Interviewer: The target is a bacterial MaoC-like domain-containing protein: MTVLTAPAELRATRQFDQETINRYADLVGDHNPIHVDEEFARSTPFGGTIAHGMLVLSLASNMLEKQFGDRWRASGKLKVRFKAPTKSGATVTAQASLKEGEQPADNKIATYRVECRNEQREVVIVGTAQVTL

The starting minibinder is: MSKEEKIYLLALLDLSYVEYKVRRKNGKYIIEVEDYKHKLPDDDRILIVKVDKIILYDNLEVELEFTIKERIDQ

Backbone model:
């Protein structure tokens, strides 16, 4: 039987351009003009359209699913805080680090610290993720 | 909640379809929803998540807890 291990670090990067944002809006039915109406969004303090928070969070969830597959789908949990909006066109890097002192083995819970930062190194999402191995 | 706080919360989550209550407690807003599920995109599939907790803090940070519930192949 293969022993599953949890990597110490995971990383994924994605650009959230307007086409991506519009496609997500159609997928989930969230056409709030702050995301899809450039003229409206320009008049707000954001100065332009922003990505849906859940779209940006999906970068971290997808990173964990790519690593853990069915285990993420069966047991995945996220507890996050949204720290800042993500402007249209921004590139975000998600990074997960295995919590210190944890070395999971058969059927144990792996806990990661998760951070998403934009290209200006601002934190947009921070939290923890759990998966049962 | 102020107008700015509402705009920011709705930019993170689509709450237009659900009944929710806003409670003010200890310098934060607790957004109470019943059995609220969201879609997360995953390459060519969708994960359904159950949102367990939504808190809006005075500094406009929003806290979420959710669990993965199912995957939809479509």
């Amino acid at each position: 039987m293969t022993v599953l291990t949890a990597p110490a670090e995971l990383r994924a990067t994605r650009q959230f351009d307007q086409e991506t944002i519009n496609r997500y809006a159609d997928l989930v039915g969230d056409h709030n003009p702050i995301h899809v109406d450039e003229e409206f969004a320009r008049s707000t303090p954001f100065g332009g359209t922003i990505a849906h928070g859940m779209l940006v969070l999906s970068l971290a969830s997808n990173m964990l699913e790519k690593q853990f597959g069915d285990r993420w789908r069966a047991s995945g949990k996220l507890k996050v805080r949204f720290k800042a909006p993500t402007k249209s066109g921004a590139t975000v890097t998600a990074q997960a680090s295995l919590k210190e002192g944890e070395q999971p083995a058969d059927n144990k819970i792996a806990t990661y610290r998760v951070e998403c930062r934009n290209e200006q190194r601002e934190v947009v999402i921070v939290g923890t993720a759990q998966v049962t191995l | 909640m102020s107008k700015e706080e509402k705009i920011y919360l709705l930019a993170l989550l689509d709450l237009s379809y659900v009944e929710y209550k806003v409670r003010r407690k200890n310098g934060k807003y607790i957004i109470e929803v019943e059995d609220y599920k969201h879609k997360l995109p995953d390459d060519d599939r969708i994960l359904i998540v159950k949102v367990d907790k939504i808190i809006l803090y005075d500094n406009l940070e929003v806290e979420l807890e959710f669990t993965i519930k199912e995957r939809i192949d479509q």

Designer: Every structure here is computed, and every effect on binding is a judgment drawn from the predicted interface, not a measurement.

Interviewer: The binder's loop residue Asp14 rests against the target's Asp30, a like charge. With Asp14Ser, would the binder hold on more firmly?

Designer: No, it is predicted to hold about as firmly, so the starting design remains the current lead. Serine hydrogen-bonds to target Asp30, but binder Ala11 loses its backbone bond to target Gly53, which may offset any relief from repulsion.

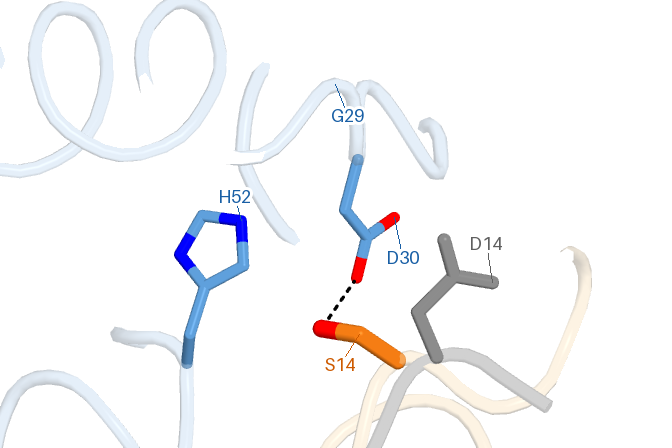
Asp14Ser beside target Gly29, Asp30 and His52, with the old side chain gray, the new one orange and target residues blue. Here and below, any dashes link polar atoms that lie close in one sampled model; the discussion ignores those that don't recur across predictions.

Interviewer: Arg45, in the binder's fourth strand, has no steady target contact. Would Arg45Tyr make a stronger or weaker candidate?

Designer: Stronger, by prediction, and it becomes the current lead. Tyrosine lies against target Glu65, and binder Ile7 now meets target Phe46. The ring probably offers a steadier packing surface than flexible arginine.

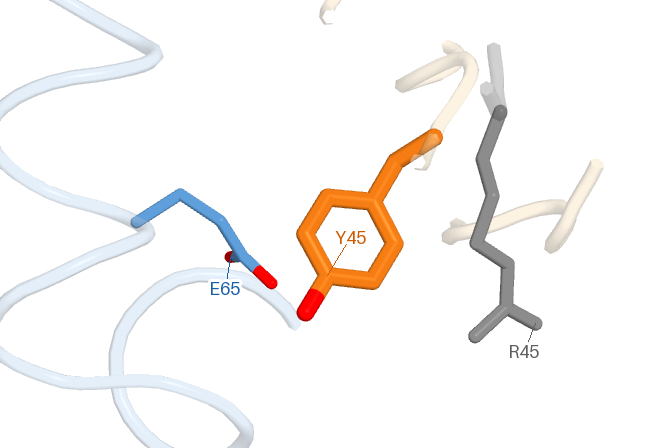
Arg45Tyr with target Glu65.

Interviewer: Glu70, in the binder's fifth strand, only grazes target Arg73. What does Glu70Tyr do to binding?

Designer: Neutral is the prediction, so Glu70 stays. Tyrosine also just brushes that arginine, suggesting the position is too peripheral to matter much.

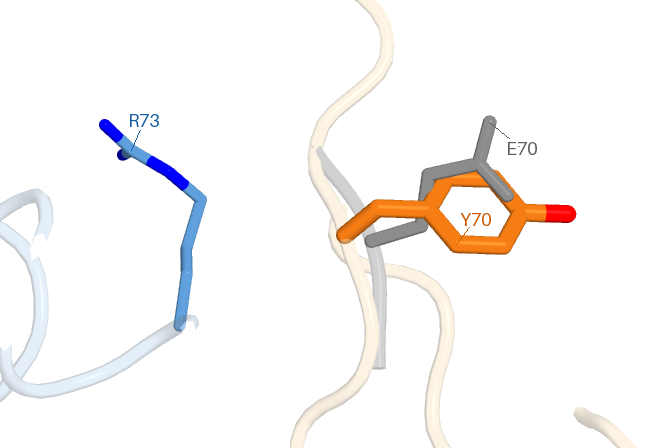
Glu70Tyr with target Arg73.

Interviewer: Leu12, in the binder's first helix, touches target Gly53 and Phe82 and shares a backbone hydrogen bond with target Met54. Is Leu12Gln worth it?

Designer: Probably, yes. A large gain is predicted, making this the current lead. Glutamine keeps those contacts and adds a backbone bond to target Gly53, while binder Val62 and Leu47 gain packing against target Phe82 and Arg73, respectively. Replacing leucine may let the binder settle better, though the contacts don't fully explain so large a gain.

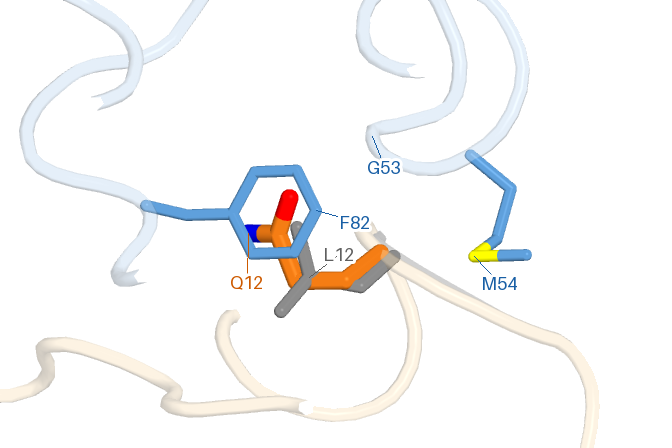
Leu12Gln among target Gly53, Met54 and Phe82.

Interviewer: In the binder's fifth strand, Val62 packs against target Phe82 and pairs with its backbone, while Lys69 hardly reaches target Arg73. Judge Val62Gln with Lys69Tyr: does binding drop?

Designer: Yes, predicted binding drops sharply, and neither is kept. Gln62 retains the backbone bond but loses the packing, and Tyr69 finds no stable partner. A polar amide may suit the target's aromatic ring poorly, but the mutations' effects can't be separated.

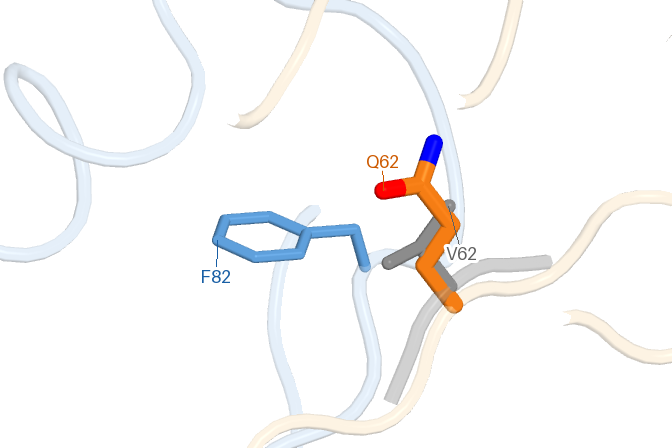
Val62Gln with target Phe82.

Interviewer: On that strand, binder Glu61 lies against target Arg81 and Lys83, forming salt bridges. Would Glu61Asp give a firmer hold?

Designer: No, the modelled hold is about the same, and Glu61 stays. The shorter aspartate gives up packing against target Arg81 but preserves the salt bridges, so charge may matter more than reach.

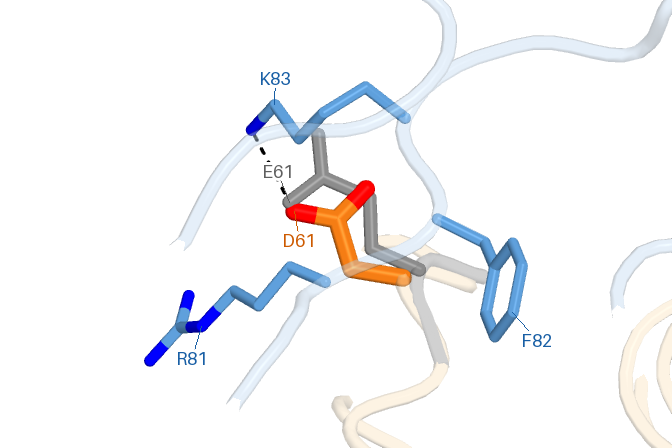
Glu61Asp alongside target Arg81, Phe82 and Lys83.

Interviewer: Glu4, in the binder's first helix, makes no lasting target contact. Is the Glu4Trp variant stronger or weaker?

Designer: Neither; it is predicted to be equivalent and isn't kept. Tryptophan reaches target Thr44 and Pro45, but covering this edge of the site apparently adds little.

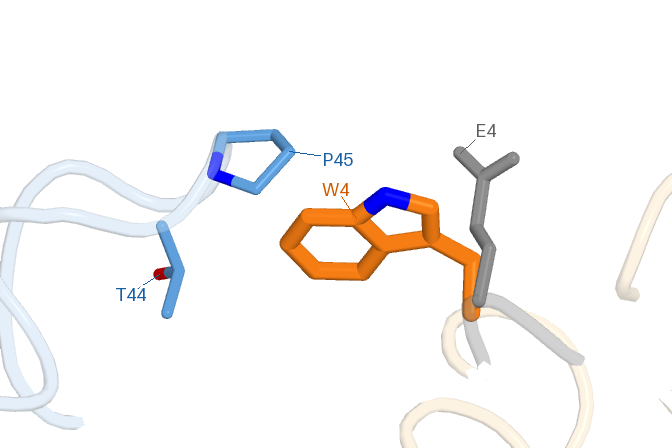
Glu4Trp with target Thr44 and Pro45.

Interviewer: Binder Asp14 still sits against the like-charged target Asp30. What's the effect of Asp14Gln?

Designer: Neutral, as computed, so the current lead stands. Glutamine hydrogen-bonds to the backbone of target Val28, and its own backbone bonds to target Asp30. Since serine doesn't help either, the repulsion is probably mild.

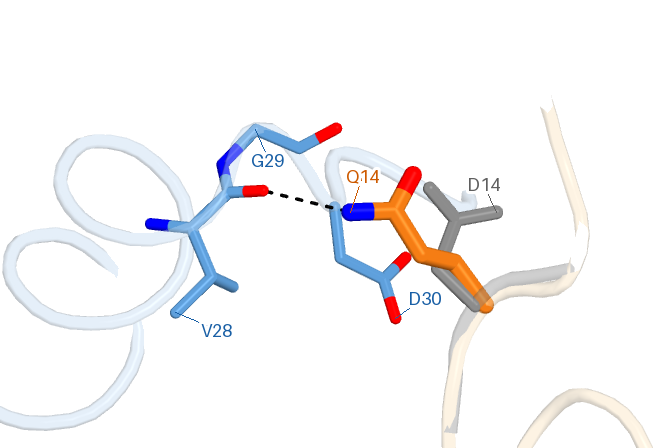
Asp14Gln near target Val28, Gly29 and Asp30.

Interviewer: Next door in the binder's loop, Leu13 skims target Asp30 and Met54. Is Leu13Val worthwhile?

Designer: Not for binding; no change is expected, and Leu13 stays. Valine sits more closely against target Met54, but that small hydrophobic contact seems too modest to count.

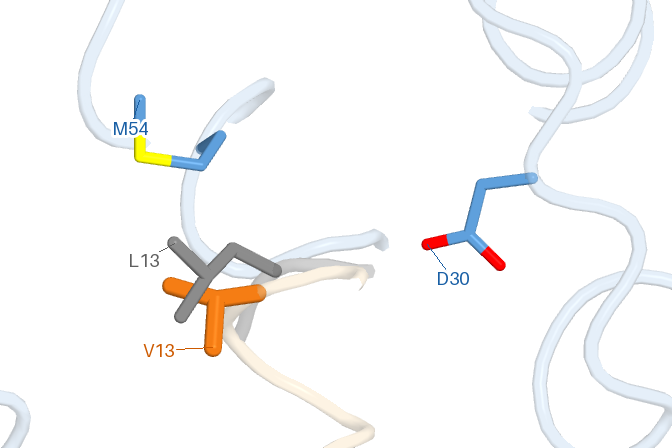
Leu13Val with target Asp30 and Met54.

Interviewer: Arg71, in the binder's fifth strand, leans on target Arg73, another positive charge. Does binding fall with Arg71Gln?

Designer: No, it holds steady in the prediction, and Arg71 is retained. Glutamine keeps the packing and hydrogen-bonds to that arginine, while binder Asp42 loses a hydrogen bond to target Asn62. These changes may roughly cancel.

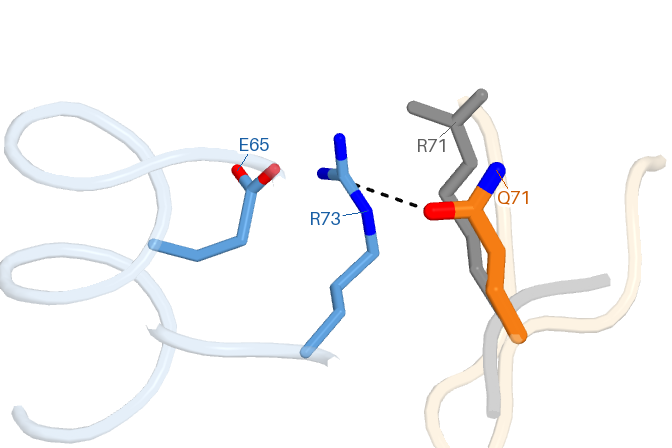
Arg71Gln near target Glu65 and Arg73.

Interviewer: Ile46, in the binder's fourth strand, contacts target Leu27. Would the binder grip more tightly with Ile46Gln?

Designer: No, the computed grip is much as before, so Ile46 stays. Glutamine touches the same leucine, suggesting this contact doesn't require a strictly hydrophobic side chain.

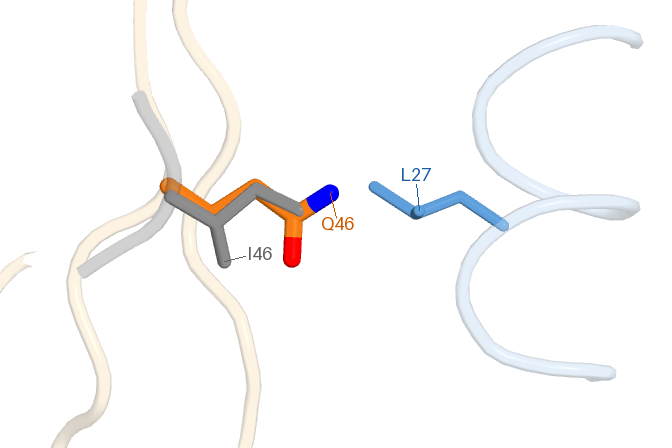
Ile46Gln with target Leu27.

Interviewer: Leu10, in the binder's first helix, lightly touches target Asp30, Asn32 and His35. Pro41, in its third strand, rests on target Tyr24 and Leu27, with a backbone bond to target Asn62. Is Leu10Ser plus Pro41Phe a stronger or weaker candidate?

Designer: Stronger, the prediction says, and both enter the current lead. Ser10 hydrogen-bonds to target Asn32. Phe41 keeps proline's contacts, reaches target Leu55 and adds a backbone bond to target Ser58.

Serine plausibly suits the polar loop, while phenylalanine fills hydrophobic space between target helices and has the backbone NH that proline lacks. Neither mutation can be credited alone.

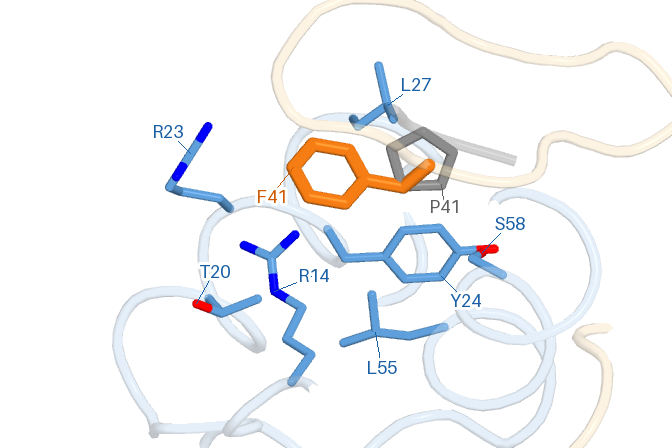
Pro41Phe with target residues including Tyr24, Leu27, Leu55 and Ser58.

Interviewer: Ala11, in the binder's first helix, bonds backbone to backbone with target Gly53. Binder Tyr45 now hydrogen-bonds to target Asn62 and packs against it and target Glu65. What's the effect of Ala11Arg with Tyr45Val?

Designer: Negative, by prediction, so both are set aside. Arg11 keeps the backbone bond and reaches target Phe46 and Ile50, but binder Tyr8 loses its contact with that phenylalanine, and Val45 has no steady partner. Losing the tyrosine at 45 is a plausible cause, though arginine may contribute.

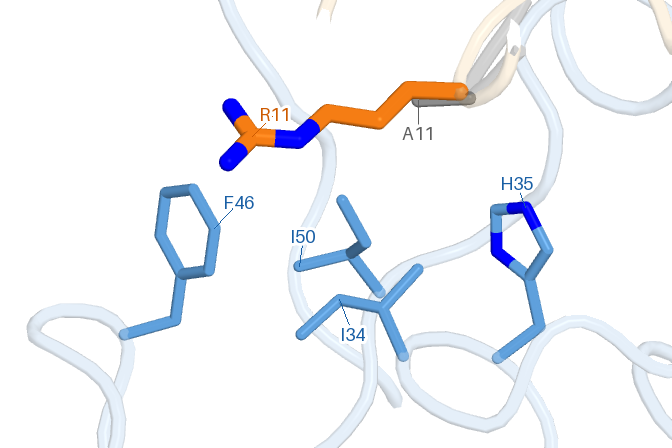
Ala11Arg among target Ile34, His35, Phe46 and Ile50.

Interviewer: Binder Gln12 lies against target Gly53 and Phe82, with its backbone bonded to target Met54. Is Gln12Ile worth making?

Designer: Not for binding, which is expected to stay level, so Gln12 remains. Isoleucine makes the same contacts. The earlier gain therefore probably owes more to removing leucine, perhaps an awkward shape here, than to glutamine's amide.

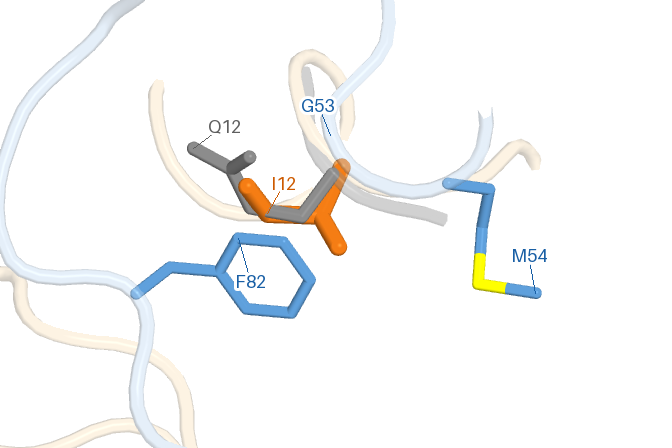
Gln12Ile among target Gly53, Met54 and Phe82.

Interviewer: Phe66, in the binder's fifth strand, nestles among target Met54, Leu57 and Leu78, pairing with the backbone of the last. Does Phe66Tyr lower binding?

Designer: Yes, modelled binding drops, and Phe66 stays. Tyrosine hydrogen-bonds to target Ser61 but loses contact with target Met54, and binder Leu40 comes away from target Leu57. Accommodating a hydroxyl in this largely hydrophobic pocket likely costs more than the bond repays.

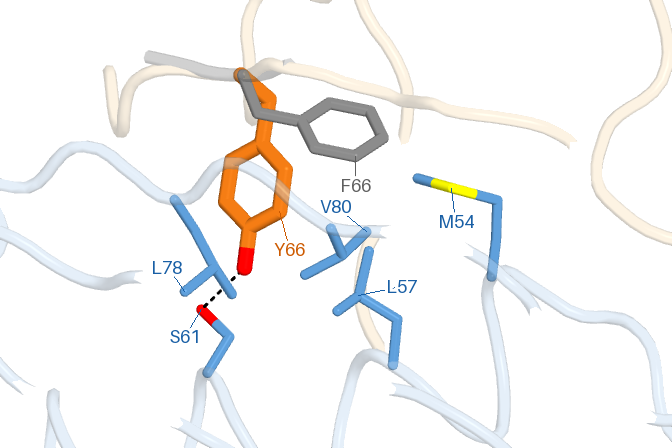
Phe66Tyr among target Met54, Leu57, Ser61, Leu78 and Val80.

Interviewer: Binder Tyr45 engages target Asn62 and Glu65, and binder Val62 has its packing and backbone bond with target Phe82. Would Tyr45Asn with Val62Phe hold the target more firmly?

Designer: No, far less firmly in the prediction, and neither is kept. Asn45 makes no consistent contact, while Phe62 keeps valine's interactions. The missing tyrosine probably hurts, and the bulkier residue at 62 may fit poorly, although its contacts don't show that and the two effects aren't isolated.

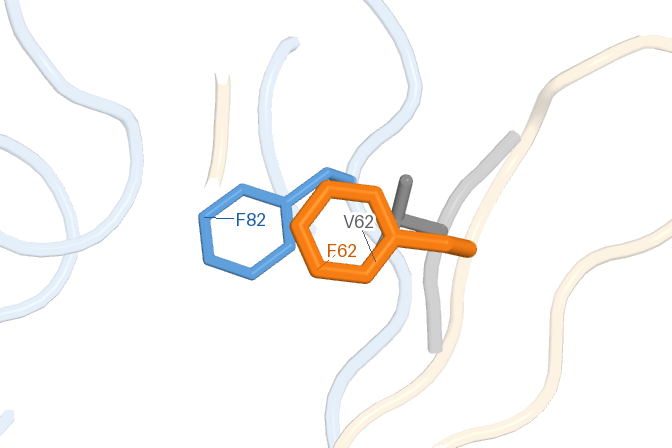
Val62Phe with target Phe82.

Interviewer: Which design comes out best overall?

Designer: The one carrying Leu10Ser, Leu12Gln, Pro41Phe and Arg45Tyr, which is predicted to bind far better than the start, with a confidently modelled interface: MSKEEKIYLSAQLDLSYVEYKVRRKNGKYIIEVEDYKHKLFDDDYILIVKVDKIILYDNLEVELEFTIKERIDQ

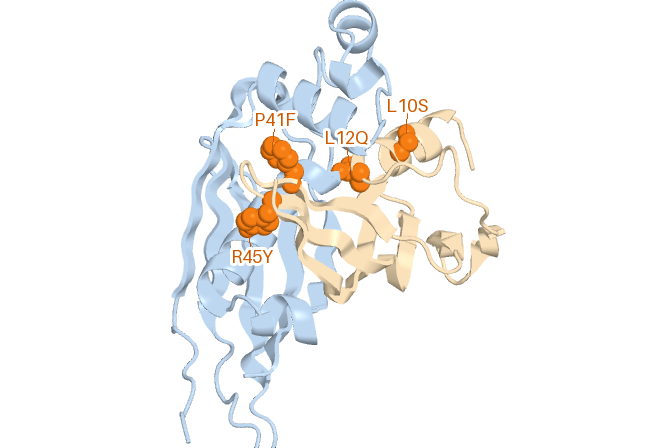
The whole final complex, with the target pale blue, the binder pale orange and side chains that differ from the start as orange spheres.

Interviewer: So what does this target want from a binder?

Designer: The predictions favor a binder strand that pairs with the target's backbone from Gly76 to Phe82, through binder Val62, Leu64, Phe66 and Ile68. Along it, they prefer phenylalanine to tyrosine at 66 and accept either acidic residue at 61, facing target Arg81 and Lys83. Valine looks safest at 62, though both replacements come paired with other mutations.

Against the target's helices, they favor tyrosine at binder position 45, and glutamine or isoleucine over leucine at 12. They also favor phenylalanine at 41 together with a small polar serine at 10, which meets the target's loop.

They argue against adding a hydroxyl at 66 and, less directly, against shrinking the side chain at 45. Removing like charges at binder positions 14 and 71, or adding aromatic rings at peripheral positions 4 and 70, brings no predicted gain.